# Designing an antibody Fv against sporulation protein YqfC

The target is the sporulation protein YqfC from Laceyella, or possibly one domain of it. The binding site lies mostly on its strands, with a few loop residues, and mixes charged and hydrophobic side chains.

Target sequence: MRKWASDFFDLPADVTQELPRVEMLGSSQCLVENIRDVERFEPQQLTLKLTQGRLSIRGQSLNIKTITPGMILIEGQIHSLSYEE

Starting Fv: VH: DVQLQESGPSLVKPSQTLSLTCSVTGDLGSVDRVSWIRKFPGNRLEYMGYVSKSGETYYNPSLKSRISITRDTSKNQYYLDLNSVTTEDTATYYCANGGLSYWGQGTLVTVSA VL: DIVLTQSPATLSVTPGNSVSLSCRASQSINAHLHWYQQKSHESPRLLIKAASLRASGIPSRFSGSGSGTDFTLSINSVETEDFGMYFCQQSYQLPYTFGGGTKLEIK

Backbone model:
């Protein structure tokens, strides 16, 4: 999928691999790749530091299921995602 | 990187208002809210409350209506006012971002007659 | 309010040895538990967030574990720079609360 997204948008692979990648399984699980840090972790909100800006994930009963370098699996009731400066 | 720095008087008399300023510089995006925390003698930490960039506030019920946290968006400054202080309010006061990952250096405020 | 109980209050250790510090929550807080170090005359320094994630720049000898009510901060091969106070903090609900701290001192 990552390679396909790069080819589809005619972007260099470098650029697309540095971009955050968000995969949703319904509204209950969210996998985010290419994150730099976790800046906020509360049941109603996670804020993830990106290469540029932030990704805010809002909901209820939010928890981190798995953390690996650069990648985080979030579970709970996910209501919204927003990119922030 | 973001930097937070507290400023204000180090000595306040009982019944007066304790007023502190938190100045924020650097990566302002890392500061979604400014929180105030104090550390009492004996190493007890108390979360006091926050104000967000949009002006939303939270105050610890333990401070009842004595606390006010405000901000000046044009100056990137955040303010703590604690009314009707007593000697029990003697503590080191810190400002921090909402997630408490970046802290100021702290300022000791002594409440004494 | 969620009460965080830290034990022991003081832990004496010879440099090079390993230690574990405990934080127990009065109710389940899932993984919303963070660890701080505070040395004399310094502000708190975030060590571990979300129970097990090391903050940027934190040496690998620090690790965190636990979920729910019981959490542990482990320091493998303690160094002289590690002595000081350690606090846990929960972000599960407002007001955020801190543990009473563990003082790590040289034996």
């Amino acid at each position: 999928m990552r390679k396909w997204a790069s080819d589809f948008f005619d972007l260099p692979a470098d650029v697309t691999q540095e971009l955050p990648r968000v995969e949703m399984l319904g509204s209950s699980q969210c996998l985010v790749e290419n994150i730099r840090d976790v800046e906020r972790f509360e049941p109603q909100q996670l804020t993830l530091k990106l290469t540029q800006g932030r990704l805010s994930i809002r909901g209820q009963s939010l928890n981190i299921k798995t953390i690996t370098p650069g990648m985080i699996l979030i579970e709970g009731q996910i209501h919204s995602l927003s990119y922030e400066e | 990187d973001v930097q937070l720095q507290e400023s204000g008087p180090s000595l306040v008399k009982p019944s007066q208002t304790l007023s502190l300023t938190c100045s924020v510089t650097g990566d302002l995006g890392s500061v979604d809210r400014v929180s105030w925390i104090r550390k009492f003698p004996g190493n007890r930490l108390e979360y006091m409350g926050y104000v967000s960039k949009s002006g939303e506030t939270y105050y610890n019920p333990s401070l009842k209506s004595r606390i006010s946290i405000t901000r000046d968006t044009s100056k990137n400054q955040y303010y703590l006012d604690l009314n009707s202080v007593t000697t029990e309010d003697t503590a080191t006061y810190y400002c921090a971002n909402g997630g408490l990952s970046y802290w100021g250096q702290g300022t000791l405020v002594t409440v004494s007659a | 309010d969620i009460v965080l109980t830290q034990s022991p209050a003081t832990l004496s250790v010879t440099p090079g040895n390993s230690v574990s510090l405990s934080c127990r929550a009065s109710q389940s807080i899932n993984a919303h538990l963070h660890w701080y170090q505070q040395k004399s005359h310094e502000s708190p320094r975030l060590l571990i967030k979300a129970a097990s994630l090391r903050a940027s720049g934190i040496p690998s000898r620090f690790s965190g574990s636990g979920s729910g009510t019981d959490f542990t901060l482990s320091i493998n091969s303690v160094e002289t720079e590690d002595f000081g106070m350690y606090f846990c903090q929960q972000s599960y609900q407002l007001p955020y609360t801190f543990g009473g701290g563990t003082k790590l001192e040289i034996k």

Every structure and outcome here is a model's prediction, and none comes from an experiment. Binder residues are marked HC (heavy chain) or LC (light chain), and unmarked residues belong to the target. Numbering runs sequentially along each chain, without an antibody numbering scheme. Each step modifies the incumbent, the best design so far, and is judged against it. Only improvements carry forward.

## Step 1: HC G29→W

If HC G29→W is the only difference from the incumbent, does binding remain the same?

Prediction: Yes, it is expected to stay about level. This CDR-H1 glycine hydrogen-bonds to target R54 through its backbone. Tryptophan gives up that bond and rests against E85, while LC K49 loses its packing on V38. The gain and losses may cancel, and glycine stays.

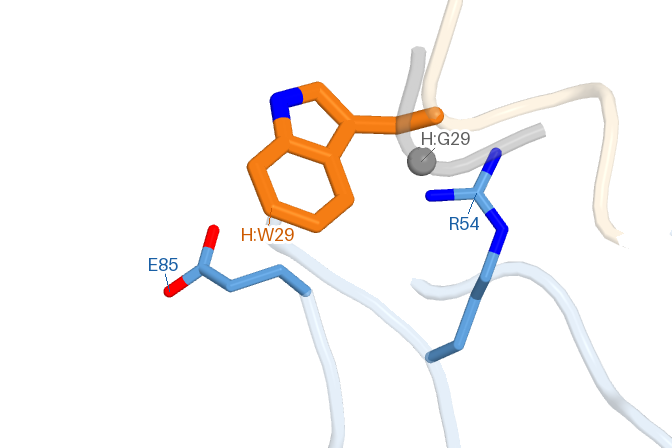
HC G29→W near target R54 and E85, with the old side chain gray, the new one orange and target residues blue. Here and below, any dashes link polar atoms that lie close in one sampled model; the description keeps to bonds found in a majority of the models.

## Step 2: LC H32→L

Is LC H32→L harmful or helpful to the complex?

Prediction: Very harmful in the model. This CDR-L1 histidine hydrogen-bonds to the backbone of F41 and L62 and lies against F41, E42 and P43. The variant cannot be placed reliably, perhaps because leucine offers neither a flat ring nor side-chain hydrogen bonds.

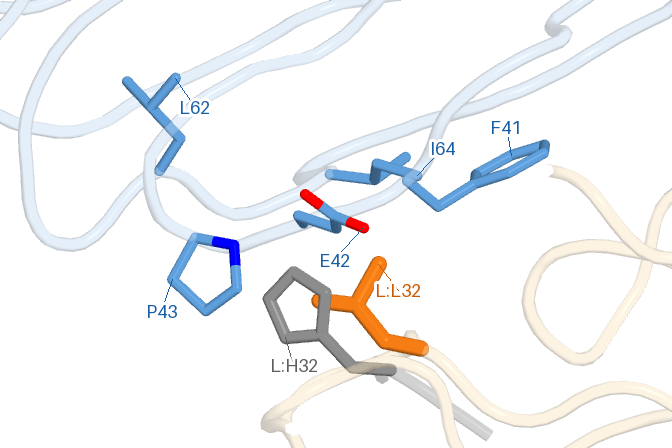
LC H32→L with target F41, E42, P43, L62 and I64.

## Step 3: LC A31→E/S91→W

With LC A31→E/S91→W, is binding tightened or loosened?

Prediction: Greatly loosened, by the look of the model. LC A31 in CDR-L1 touches F41, and LC S91 in CDR-L3 hydrogen-bonds to that residue's backbone. No dependable pose emerges for the variant. Either a charge beside the phenyl ring or bulk in place of serine could be responsible.

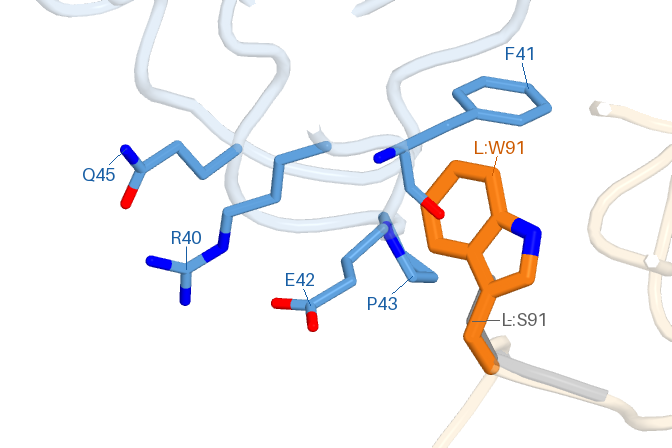
LC S91→W laid onto the earlier design's pose, with target R40, F41, E42, P43 and Q45.

## Step 4: LC Y96→W

Could LC Y96→W boost affinity for the target?

Prediction: No, predicted binding falls sharply. The CDR-L3 tyrosine both presses against E42 and hydrogen-bonds to it. With tryptophan the binding arrangement is uncertain; its larger ring, lacking the hydroxyl, probably cannot reproduce that geometry.

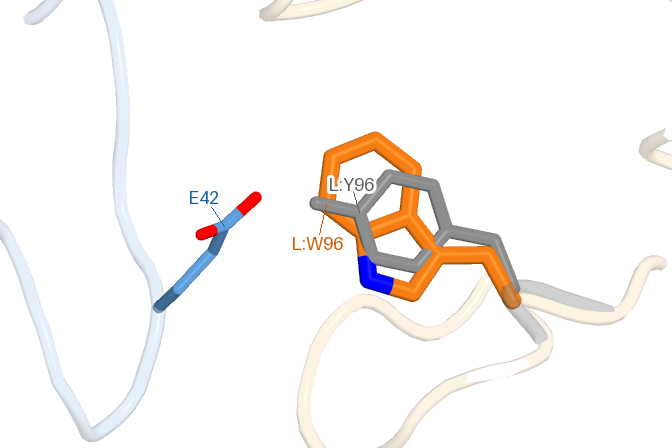
LC Y96→W laid onto the earlier design's pose, beside target E42.

## Step 5: LC A31→M

If only LC A31→M is made, does binding remain the same?

Prediction: No, it is expected to decrease. Alanine fits against F41 with just a methyl group. Methionine may be too long for that space, though the model gives no trustworthy placement to confirm it.

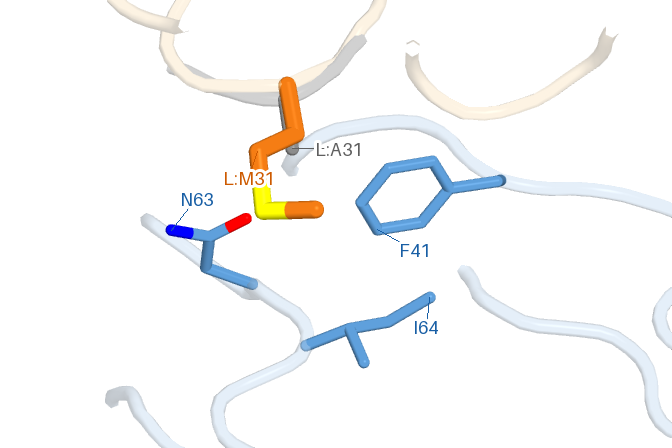
LC A31→M with target F41, N63 and I64.

## Step 6: LC N30→G

Does LC N30→G harm or help the complex?

Prediction: It helps the modelled complex. The CDR-L1 asparagine leans on N63, whereas glycine only grazes it, and LC K49 stops packing against V38. These lost contacts do not explain the gain, although glycine might let the loop settle more comfortably. LC G30 joins the incumbent.

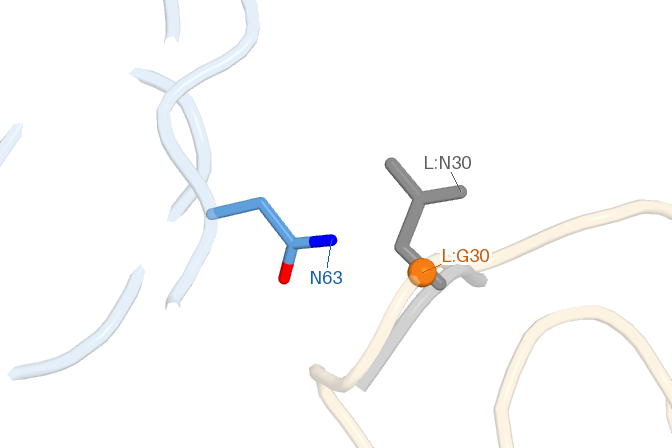
LC N30→G beside target N63.

## Step 7: HC G99→N

Does HC G99→N tighten or loosen binding?

Prediction: It loosens computed binding. This CDR-H3 glycine hardly reaches E39. Asparagine adds a hydrogen bond to the E39 backbone, but the bond from HC S30 to R54 disappears. The new bond may not repay the cost of removing water from an amide or restricting the loop.

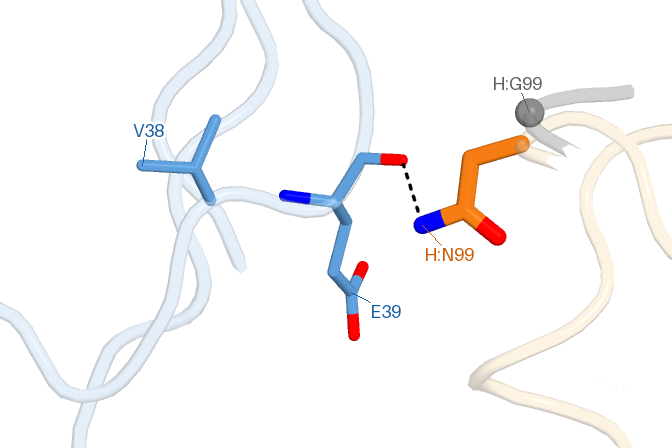
HC G99→N with target V38 and E39.

## Step 8: LC H32→W

Could LC H32→W strengthen binding?

Prediction: No, it is predicted to reduce it. Tryptophan keeps histidine's packing partners and its bond to the L62 backbone, and adds packing on L46, L62, N63 and I64. However, the bond to the F41 backbone goes, and F41 trades contact with LC A31 and LC A50 for LC H34 and LC K49. In these surroundings, the rearrangement seems to cost more than the larger ring earns.

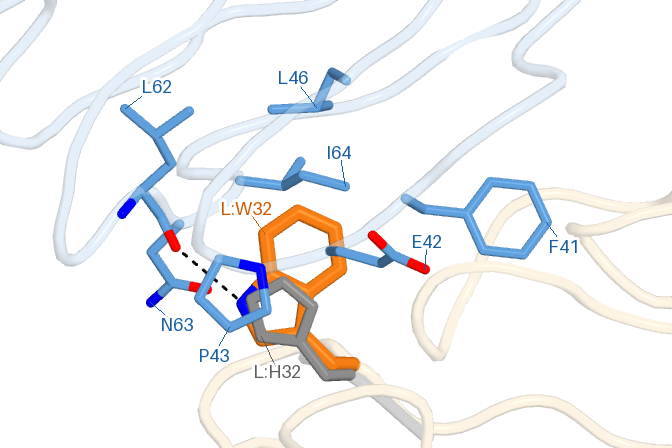
LC H32→W with target F41, E42, P43, L46, L62, N63 and I64.

## Step 9: HC G29→Y/LC G30→T

If HC G29→Y/LC G30→T are the only changes, does binding remain the same?

Prediction: Yes, modelled binding is roughly unchanged. Tyrosine, like tryptophan before it, exchanges the backbone bond to R54 for contact with E85. Threonine packs against N63 and hydrogen-bonds to it, while LC H32 loses its bond to the F41 backbone. The separate effects are unknown, and both glycines remain.

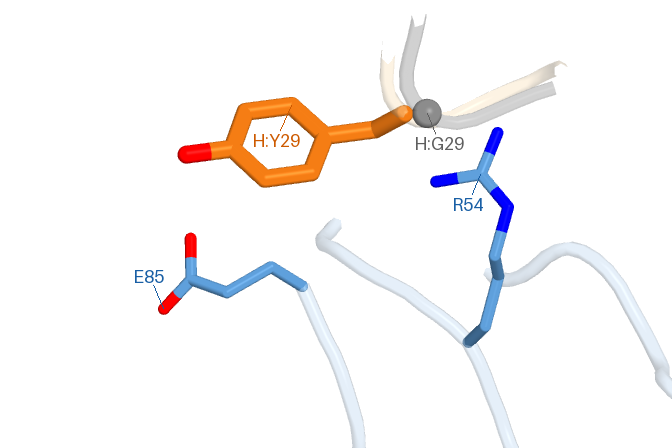
HC G29→Y with target R54 and E85.

## Step 10: LC H32→R

Is LC H32→R harmful or helpful?

Prediction: Severely harmful, according to the model. Histidine's bonds to the F41 and L62 backbone give way to an unresolved pose. Arginine can donate hydrogen bonds too, but its long, charged side chain probably suits this largely hydrophobic spot less well than a ring.

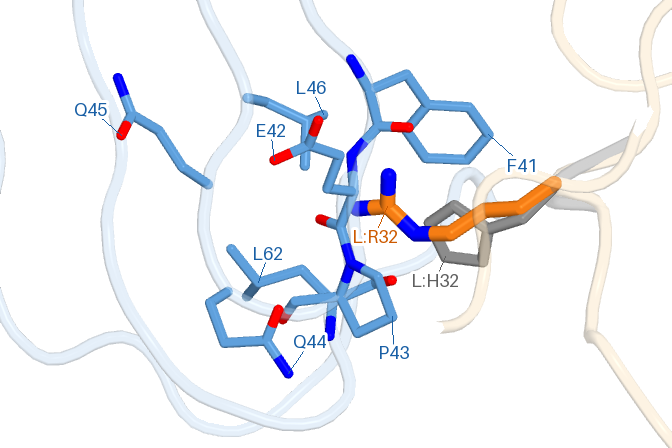
LC H32→R laid onto the earlier design's pose, with target F41 through L46 and L62.

## Step 11: LC H32→V/K49→W

With LC H32→V/K49→W, is binding tightened or loosened?

Prediction: The modelled grip is much looser. LC K49, a framework residue, forms a salt bridge with D37 and a hydrogen bond to the V38 backbone. Tryptophan removes its charge, while valine removes the ring and polar atoms of LC H32. No convincing complex results, and the blame cannot be divided.

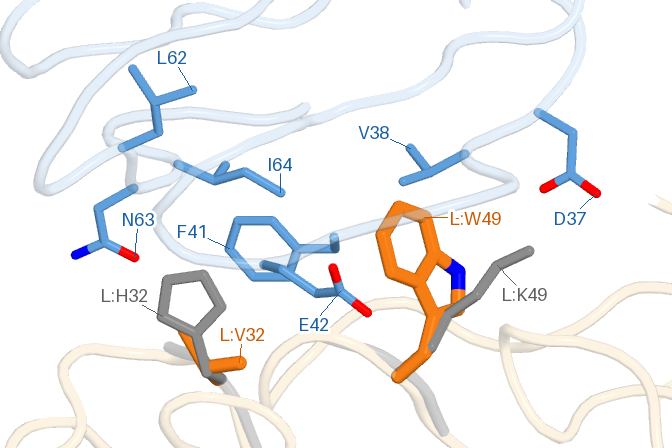
LC H32→V/K49→W laid onto the earlier design's pose, with target residues including D37, V38, F41 and L62.

## Step 12: LC G30→L/L53→F

Could LC G30→L/L53→F boost affinity?

Prediction: No, expected affinity drops steeply. In the incumbent, LC G30 skims N63, and LC L53 in CDR-L2 sits against V38 and I67. Both substitutions add bulk, so crowding is plausible, but the variant's pose is too uncertain to show where.

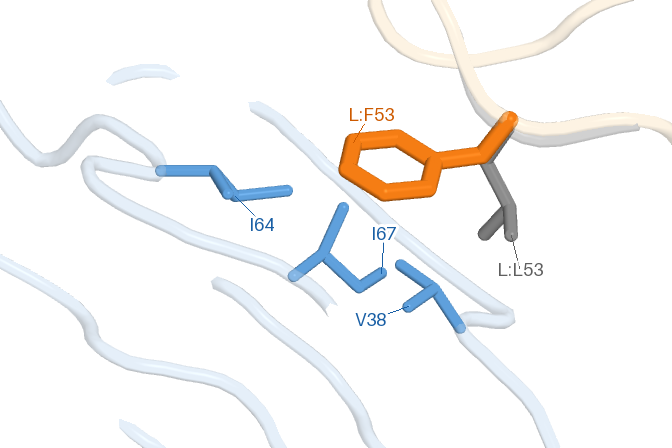
LC L53→F laid onto the earlier design's pose, with target V38, I64 and I67.

## Step 13: HC R33→E/LC A31→G

With only HC R33→E/LC A31→G changed, does binding stay the same?

Prediction: No, computed binding decreases. HC R33 in CDR-H1 forms a salt bridge with E42 while lying against the like-charged R40. Glutamate pairs with R40 instead. Glycine gives up LC A31's packing on F41 and its backbone bond to N63, while LC K49 regains packing on V38. Either substitution could account for the decline.

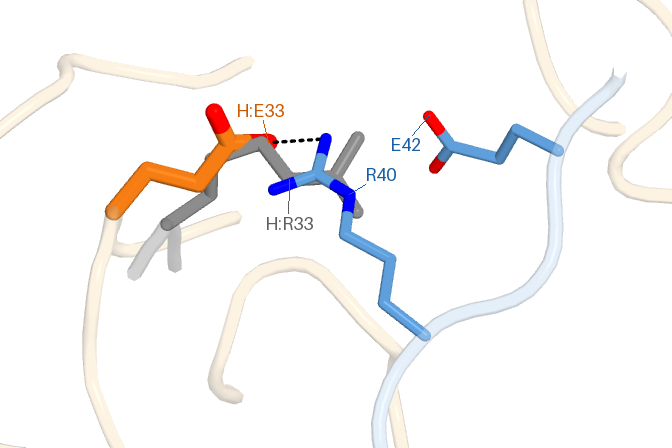
HC R33→E with target R40 and E42.

## Step 14: HC R33→Q

Is HC R33→Q harmful or helpful to the complex?

Prediction: Harmful, as modelled. Glutamine removes the like-charge pairing and hydrogen-bonds to R40, but forfeits arginine's packing there and its salt bridge with E42. Those contacts apparently outweigh the repulsion.

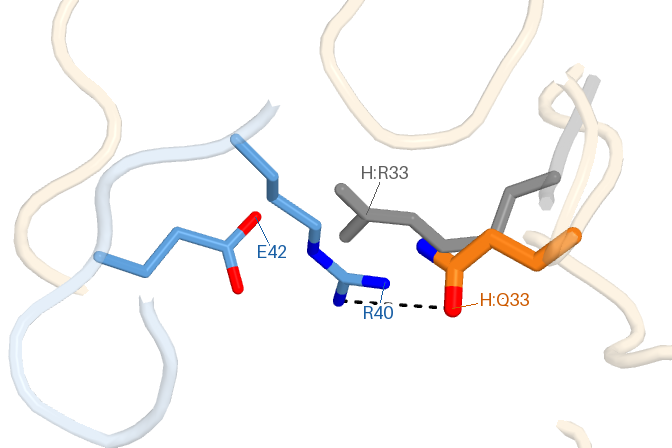
HC R33→Q with target R40 and E42.

## Step 15: HC G98→V

With HC G98→V, is binding tightened or loosened?

Prediction: Tightened, by the look of the model. This CDR-H3 glycine has no steady contact with the target, whereas valine nestles against R40, plausibly using the nonpolar part of that long side chain. HC R33 no longer packs there, and HC S30 loses its bond to R54, yet the exchange appears worthwhile. HC V98 carries forward alongside LC G30.

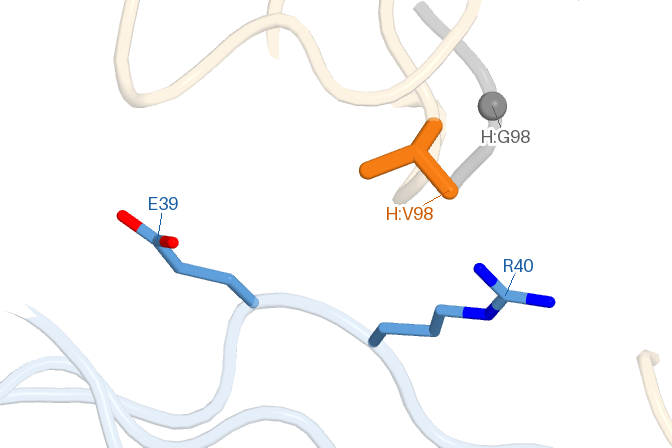
HC G98→V with target E39 and R40.

## Step 16: HC D32→M/LC S52→W

Could HC D32→M/LC S52→W raise affinity?

Prediction: No, it is predicted to lower it greatly. Methionine replaces the CDR-H1 aspartate's salt bridge to R40 with packing on E39 and T47. In CDR-L2, serine only brushes I67, while tryptophan lies against I64 and I67. Depriving R40 of its charge partner is a likely cost, though neither substitution is tested alone.

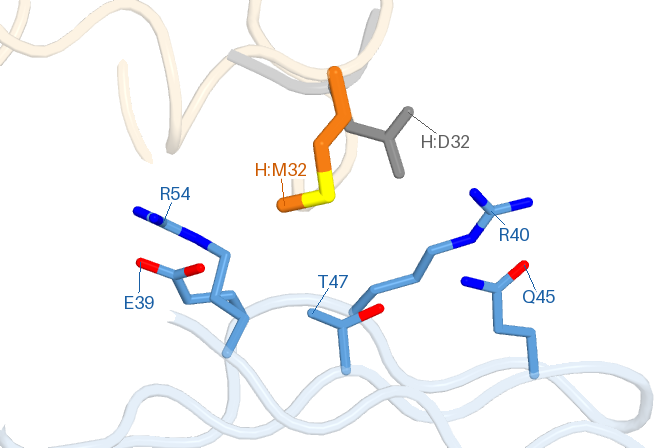
HC D32→M with target E39, R40, Q45, T47 and R54.

## Step 17: LC H32→W/A50→L

If LC H32→W/A50→L is all that changes, does binding remain the same?

Prediction: No, it is expected to increase. Tryptophan again loses the F41 backbone bond and keeps the one to L62, packing against F41, E42, P43, L46, L62 and I64. In CDR-L2, leucine extends alanine's contact with F41 to V38 and I67. LC H34 and LC K49 now touch F41, and LC L53 leaves V38. LC A31 shifts from F41 to I64 and loses its bond to N63.

Since tryptophan alone is unfavorable in step 8, leucine may complete the rearranged packing around F41. That remains an inference, because leucine is never tried alone and HC V98 is now present too. Both substitutions enter the incumbent.

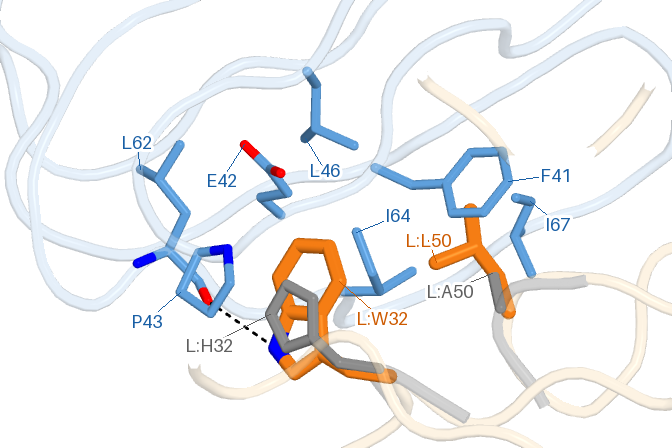
LC H32→W/A50→L with target F41, E42, P43, L46, L62, I64 and I67.

## Step 18: HC R33→K

Is HC R33→K harmful or helpful?

Prediction: Harmful to the computed complex. Lysine keeps both the salt bridge with E42 and the proximity to R40. Elsewhere, HC G29 loses its backbone bond to R54 and LC Y92 loses its packing on P43. Arginine's reach and shape may help position the binder in a way charge alone does not, and it stays.

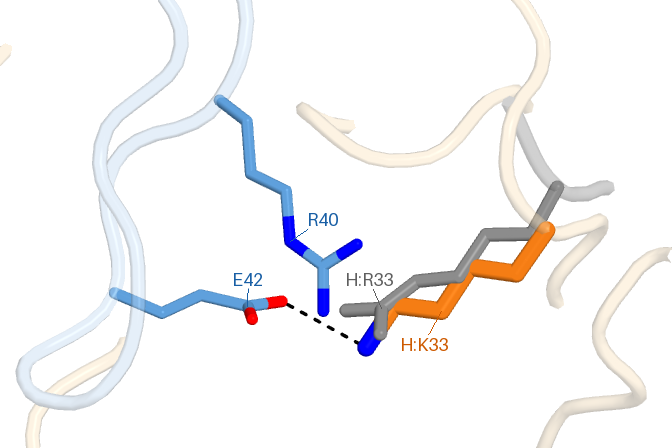
HC R33→K with target R40 and E42.

## The resulting design

The best design is that of step 17, carrying HC G98→V and LC N30→G/H32→W/A50→L. It is predicted to bind far better than the starting Fv, and its interface is modelled with confidence.

Final Fv: VH: DVQLQESGPSLVKPSQTLSLTCSVTGDLGSVDRVSWIRKFPGNRLEYMGYVSKSGETYYNPSLKSRISITRDTSKNQYYLDLNSVTTEDTATYYCANVGLSYWGQGTLVTVSA VL: DIVLTQSPATLSVTPGNSVSLSCRASQSIGAWLHWYQQKSHESPRLLIKLASLRASGIPSRFSGSGSGTDFTLSINSVETEDFGMYFCQQSYQLPYTFGGGTKLEIK

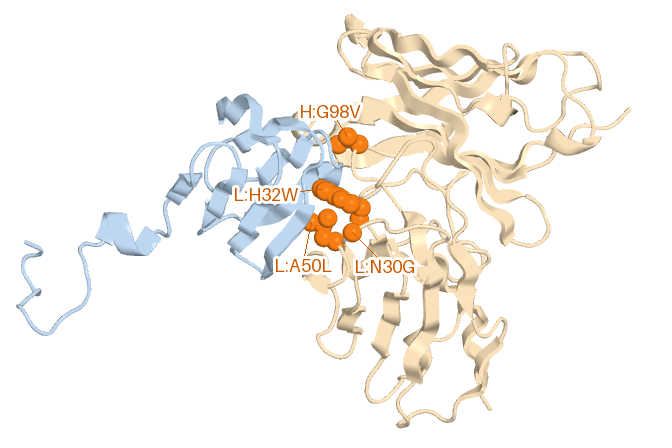
The whole final complex, with the target pale blue, the binder pale orange and side chains that differ from the start as orange spheres.

## What this target wants from a binder

The predictions favor a light chain that covers the hydrophobic patch around target F41. At LC 32 they prefer a ring able to hydrogen-bond to the L62 backbone, with tryptophan doing best when accompanied by leucine at LC 50. Small residues suit the neighboring positions: glycine at LC 30 and alanine at LC 31. Around this core, the best model retains LC K49 against D37 and V38, LC L53 against I67, LC S91 bonded to the F41 backbone, LC Y92 against P43 and LC Y96 bonded to E42.

On the heavy chain, they favor charge pairing: HC D27 with R54, HC D32 with R40, and specifically arginine at HC 33 with E42. A compact hydrophobic residue, valine, at HC 98 adds packing against R40.

They argue against leucine or arginine at LC 32, methionine at LC 31, tryptophan at LC 96 and asparagine at HC 99, and show no benefit from aromatics at HC 29. Replacing HC D32, LC K49, LC L53 or LC S91 with something bulkier also looks risky, though that evidence comes only from paired substitutions. Overall, the predictions favor added packing that fits its neighbors and leaves the existing salt bridges intact.